Substitutions in a minibinder against a phage tail assembly chaperone-like protein

A helical surface that mixes acidic side chains with small nonpolar ones asks a binder to cover hydrocarbon without stranding charges away from water. Such a site lies on the target here, the phage tail assembly chaperone-like domain-containing protein of Ketogulonicigenium vulgare. All structures and effects described come from computational prediction, not measurement.

Target sequence: MTVVNIEIRDAAGTVLNRIAVEESDAPQFVPEGGSFAVLGAASAAMDGLRAERDRRLAASDRYVLPDYPQSDEARVAWLAYRQALRDLPEATADPAQLVWPAGPG

Starting 88-residue minibinder: SDKDLEKEVNLKDFLKEALKEVEKQVPKSDQKTVKKQIRTILEDSDLDGSGTIEAKKLLKIAKALKGVYPAQNIDFFMMLLKEYAKKQ

The two are predicted to dock like this:
């Protein structure tokens, strides 16, 4: 079973939709004269999400050091931010519609 | 009132009440997300390990979370906190 993200176009080349489907099922979603393109495996898109999430966690490491000089409020906001980042893979049904949490401040 | 904000809030007790209000007031499709956000805020707000915090300190924490969480969810949390503190 391989779920992929595909882009569906009509005969004029206009993008009609972007959907996640079993790779073997993709042709049945294409209109007459249209086409589809595999944008990537759904698991590969999630790996990209995790890599970017890890980058953002690493970029915020200093703000959760026990002795970093900041207010209690800022510390809690950074902790919540990092938790939101850790939750993204499980909270995200469609990586293409992902909304990244904004950093504190 | 400002007098209500000087009260200590038991974090576990407030969590229980806040989750009930989410079930009453938040659309079902959003409830899981809003509950998780409230849980995270309150778990991280036990600054001294006592299980309690001044309501006004928790309000300051919530204000700092605008941008991390959607502003409407923070506004909802702050409303719940103010109502809870009034009843204490």
């Amino acid at each position: 079973m391989t779920v992929v993200n595909i882009e569906i176009r009509d005969a004029a080349g206009t993008v009609l939709n972007r959907i996640a489907v079993e790779e073997s099922d993709a042709p049945q979603f294409v209109p007459e004269g249209g086409s589809f393109a595999v944008l990537g495996a759904a698991s590969a898109a999630m790996d990209g999400l995790r890599a970017e999430r890890d980058r953002r966690l690493a970029a915020s490491d200093r703000y959760v050091l026990p002795d970093y000089p900041q207010s209690d409020e800022a510390r809690v906001a950074w902790l919540a931010y990092r938790q939101a980042l850790r939750d993204l893979p499980e909270a995200t049904a469609d990586p293409a519609q992902l909304v990244w949490p904004a950093g504190p401040g | 009132s400002d007098k209500d904000l000087e009260k200590e809030v038991n974090l576990k007790d407030f969590l229980k009440e806040a989750l009930k209000e989410v079930e009453k007031q938040v659309p079902k499709s959003d409830q899981k997300t809003v509950k998780k956000q409230i849980r995270t805020i309150l778990e991280d707000s036990d600054l001294d390990g006592s299980g309690t915090i001044e309501a006004k300190k928790l309000l300051k924490i919530a204000k700092a979370l605008k941008g991390v969480y959607p502003a409407q969810n923070i506004d909802f949390f702050m409303m719940l906190l103010k109502e809870y503190a009034k009843k204490q």

Each round modifies the baseline, the best design so far, and is compared with it. Substituted residues belong to the binder, and their contact partners to the target.

Round 1 combines L47F and K60I. L47, in a loop, touches target D72, while K60 in helix 4 touches E73. The substitutions greatly reduce predicted affinity. No reliable bound arrangement emerges, so contacts cannot explain the loss.

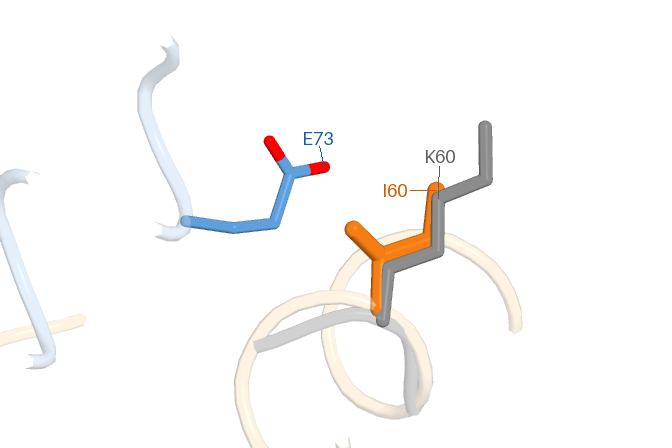
K60I near target E73, with the variant overlaid on the earlier pose, the old side chain gray, the new orange and the target residue blue. Only one of the repeated predictions is pictured each time, with dashes for its possible hydrogen bonds; the discussion ignores those that don't recur across predictions.

Round 2 pairs K57I with A64V in helix 4. K57 forms salt bridges with D72 and E73, and A64 rests against E73. Modelled binding is severely impaired, and the pose is uncertain. Losing the charge pairs is a plausible cause, though not an isolated one.

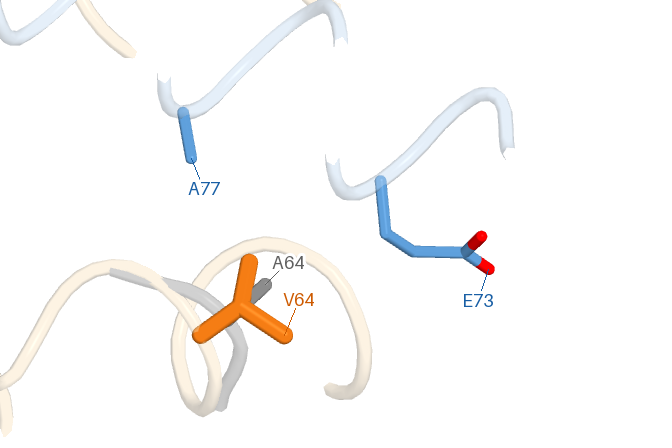
A64V beside target E73 and A77.

Round 3 makes I61V, V68Q and Y69Q. I61 in helix 4 contacts E73 and V76; in the following loop, V68 contacts A80, Y81 and P104, and Y69 contacts A80. The prediction is much weaker binding, without a dependable pose. Polar amides may suit this largely nonpolar patch poorly.

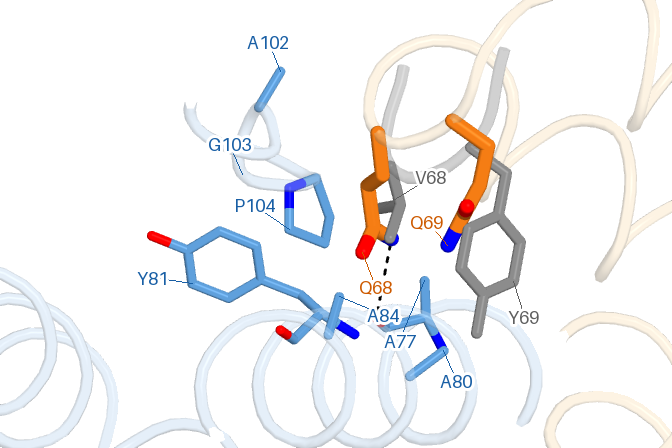
V68Q and Y69Q near target A80, Y81 and P104.

Round 4 tries V68A, trimming the valine that meets A80, Y81 and P104. Binding holds about steady in the model, and the substitution is not kept. A68 retains A80 and Y81 and trades P104 for a backbone hydrogen bond to A102. Binder K36 and L65 gain packing against D87 and V76, respectively, while binder T40 loses A80, so the changes may cancel.

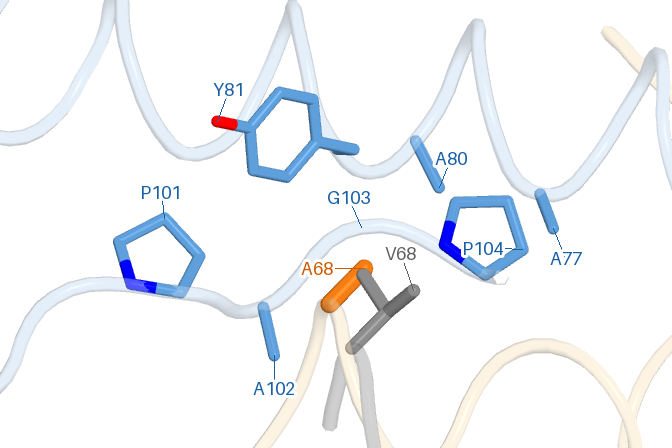
V68A near target A80, Y81, A102 and P104.

Round 5 introduces A85P in helix 5, where alanine has no lasting target contact. The substitution is roughly neutral for predicted affinity and is set aside. Proline likewise makes no stable contact, which may explain the indifference.

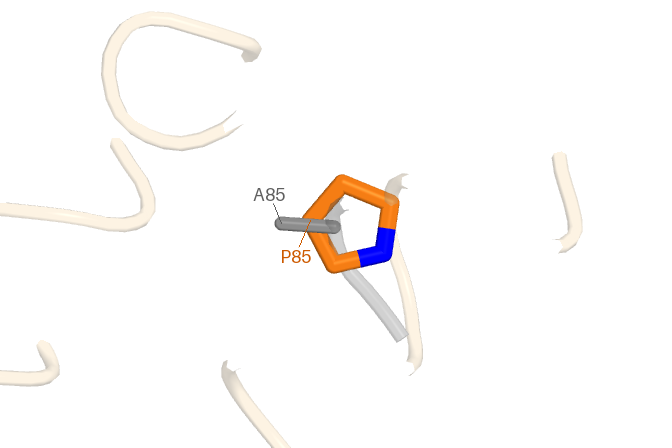
A85P, with no target residue near enough to draw.

Round 6 makes L65Q in helix 4, replacing a leucine that lies against A77. Computed binding is badly impaired, with no trustworthy pose. Glutamine is similar in size, which suggests that nonpolar character matters here.

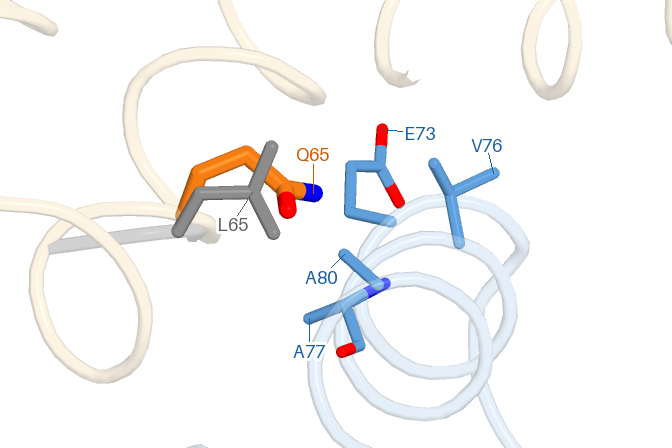
L65Q near target V76, A77 and A80.

Round 7 combines L47F, K57F and L65M, changing the leucine on D72, the lysine bridging D72 and E73, and the leucine on A77. The prediction is a large loss of binding. The complex is too uncertain to interpret, although phenylalanine cannot replace lysine's charge.

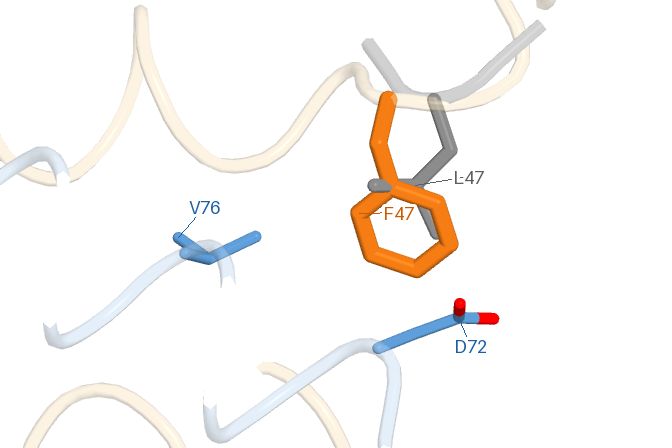
L47F beside target D72 and V76.

Round 8 tries A64Y and Y69P, at residues touching E73 and A80, respectively. Binding drops sharply in the model, leaving no clear pose. Proline removes an aromatic ring and may distort the loop, or the new tyrosine may fit poorly.

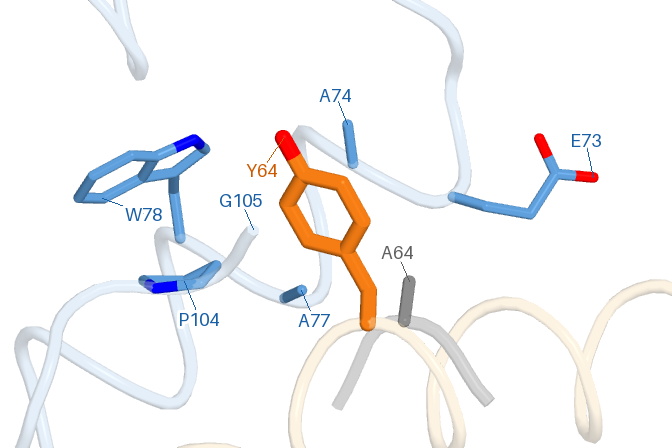
A64Y near target E73, A77 and W78.

Round 9 makes K57Y, I61L and V68L. K57 pairs with D72 and E73, I61 meets E73 and V76, and V68 meets A80, Y81 and P104. The substitutions strongly reduce predicted affinity, and placement becomes unreliable. Lost salt bridges or altered side-chain shape could be responsible.

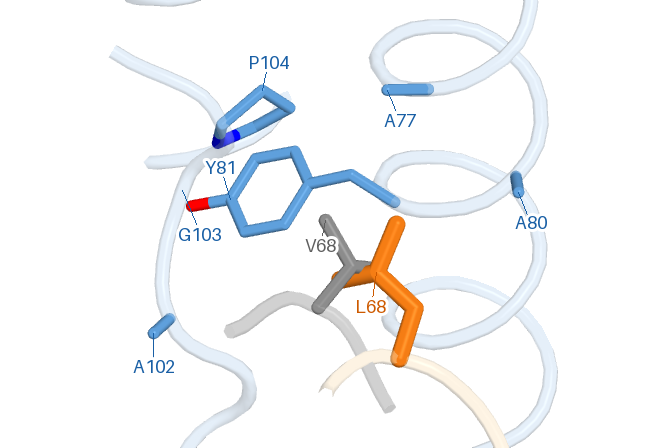
V68L near target A80, Y81 and P104.

Round 10 joins L47F, K60M and V68M, whose original residues touch D72, E73 and the patch around Y81, respectively. Modelled binding is heavily impaired. Without a credible pose the cause is unresolved, and the starting design remains the baseline.

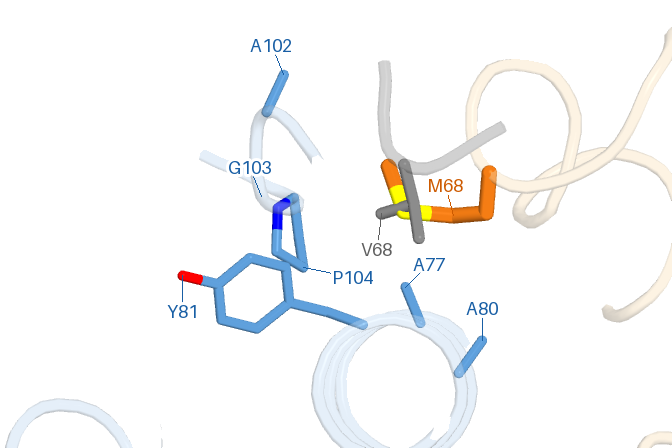
V68M near target A80, Y81 and P104.

Round 11 combines D30E, K60S and A64H. D30 in helix 3 has no persistent contact, while K60 and A64 both touch E73. The prediction is stronger binding, and all three enter the baseline. S60 adds a hydrogen bond to E73, H64 lies against the same glutamate, and E30 stays unengaged. A short hydroxyl donor plausibly suits the carboxylate, but no substitution can be credited individually.

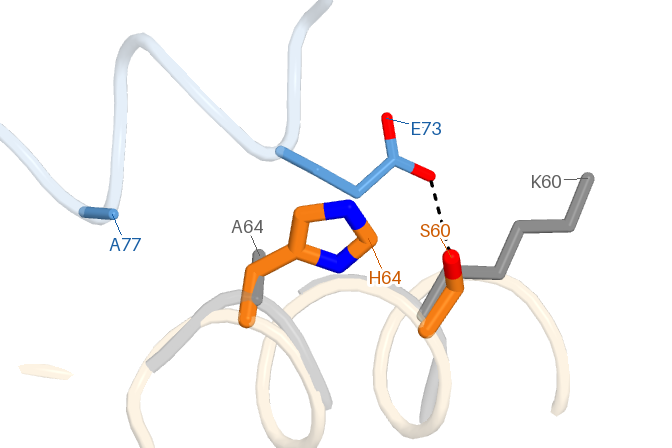
A64H and K60S with target E73 and A77.

Round 12 tries G67D at a loop glycine whose backbone hydrogen-bonds to that of A102. Binding holds roughly level in the model, and glycine stays. D67 only grazes A102, G103 and G105, while binder K36 gains contact with Q83, perhaps offsetting the lost bond.

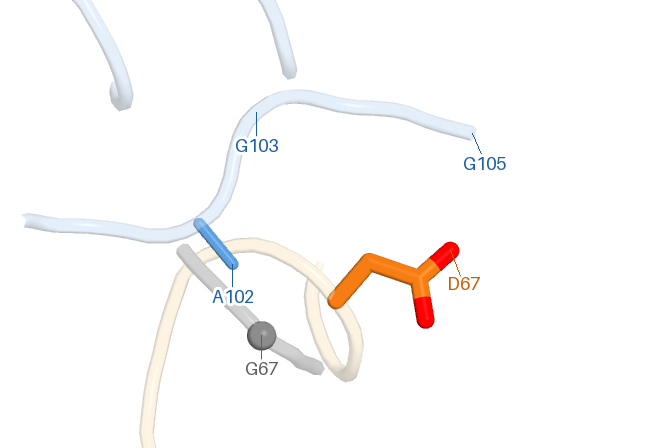
G67D near target A102, G103 and G105.

Round 13 makes L47A, K57R and V68M. L47 touches D72, K57 bridges D72 and E73, and V68 meets A80, Y81 and P104. The substitutions greatly lower predicted affinity and yield no reliable complex. Since arginine is also positive, keeping that charge is apparently insufficient in this combination.

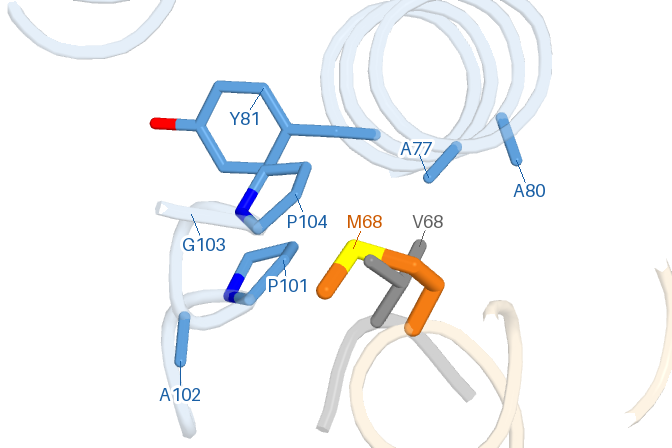
V68M beside target A77, A80, Y81 and P104.

Round 14 pairs V68A, at the valine on A80, Y81 and P104, with A85P, at a position lacking steady contact. Predicted binding is improved, and both are carried forward. A68 keeps A80 and Y81, P85 remains unengaged, and binder K36 and L65 again gain packing on D87 and V76. Alanine may let the helices settle closer. Each substitution was about neutral alone in the starting design, however, so the gain may depend on their pairing or on the changes from round 11.

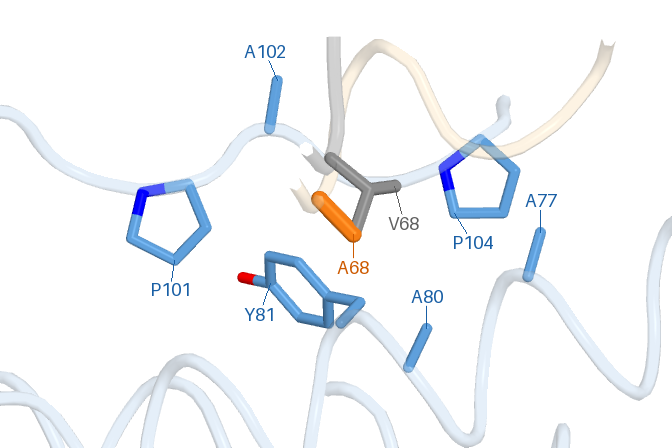
V68A beside target A80, Y81 and P104.

Round 15 combines L65V, G67E and A68L. L65 now touches V76 and A77, G67 bonds to the A102 backbone, and A68 touches A80 and Y81. The prediction is far weaker binding. V65 adds A80 and L68 adds A77, but E67 has no stable contact and binder K36 loses its packing on D87. Larger loop residues may disturb the seating, though the change at 65 could also contribute.

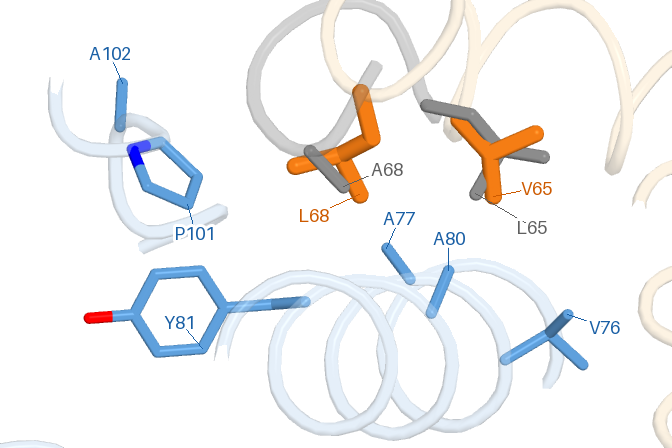
A68L and L65V with target V76, A77, A80 and Y81.

Round 16 tries D44L in helix 3, where aspartate lies against L79. Binding rises in the model, and the variant becomes the baseline. L44 covers both L79 and A80, although binder K36 loses packing on D87. Leucine probably suits these nonpolar partners better than a carboxylate, which is costly to shield from water.

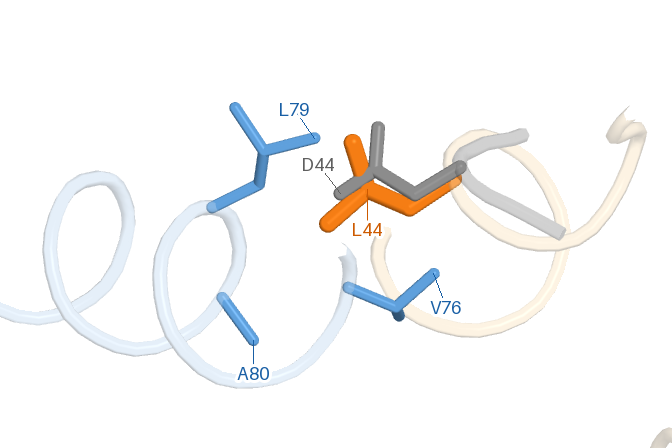
D44L near target V76, L79 and A80.

Round 17 makes L65F at the leucine contacting V76 and A77. The substitution sharply reduces predicted affinity, and no dependable pose remains. A rigid aromatic ring may be too bulky between the helices.

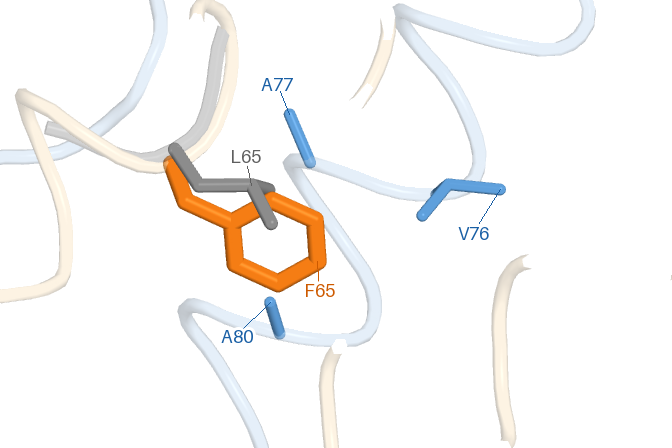
L65F near target V76, A77 and A80.

Round 18 makes L65M at the same contact with V76 and A77. Modelled binding is impaired, though less severely, and leucine stays. M65 keeps both partners and adds A80, while binder L44 reaches V76 and binder A68 hydrogen-bonds to the A102 backbone. These additions do not explain the decline; the cost of ordering a flexible methionine is one possibility.

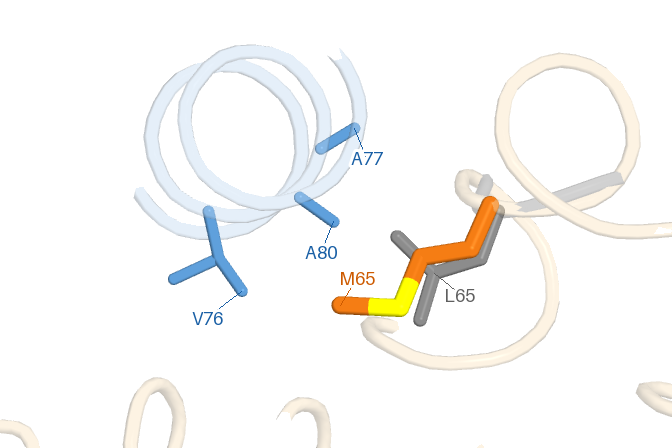
L65M near target V76, A77 and A80, with the old binder overlaid on the new pose.

The best design is that of round 16, which carries D30E, D44L, K60S, A64H, V68A and A85P. It has a confidently modelled interface and is predicted to bind far better than the start.

Final sequence: SDKDLEKEVNLKDFLKEALKEVEKQVPKSEQKTVKKQIRTILELSDLDGSGTIEAKKLLSIAKHLKGAYPAQNIDFFMMLLKEYPKKQ

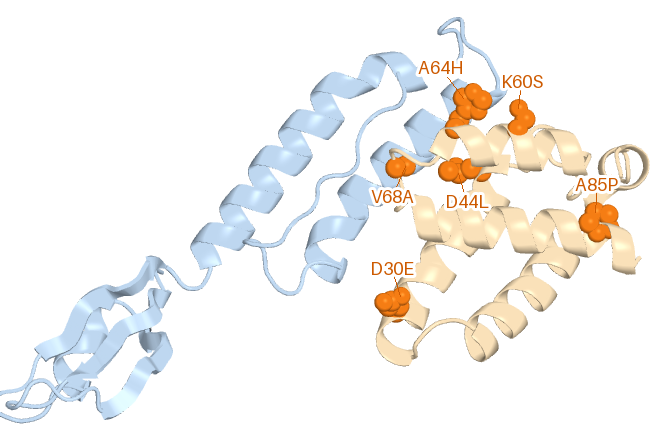
The whole final complex, with the target pale blue, the binder pale orange and side chains that differ from the start as orange spheres.

The predictions favor a closely fitted nonpolar center with polar edges. At the center, they favor leucine at binder position 44 against target L79 and A80, and leucine at 65 against V76 and A77, both supported by single substitutions. Binder I61 and Y69 extend this packing. In the loop, small residues are preferred: alanine at 68 meets target A80 and Y81, and glycine at 67 bonds to the A102 backbone, although aspartate is tolerated there.

At one edge, binder K57 pairs with target D72 and E73, L47 rests on D72, and the polar S60 and H64 engage E73. At the other, binder K32 and K36 form salt bridges with E90 and D87. None of these positions is tested alone, so their individual importance is less certain. The predictions disfavor glutamine, phenylalanine or methionine at 65 and, on the weaker evidence of combined substitutions, replacing L47, K57, I61 or Y69 or placing anything larger than valine at 68.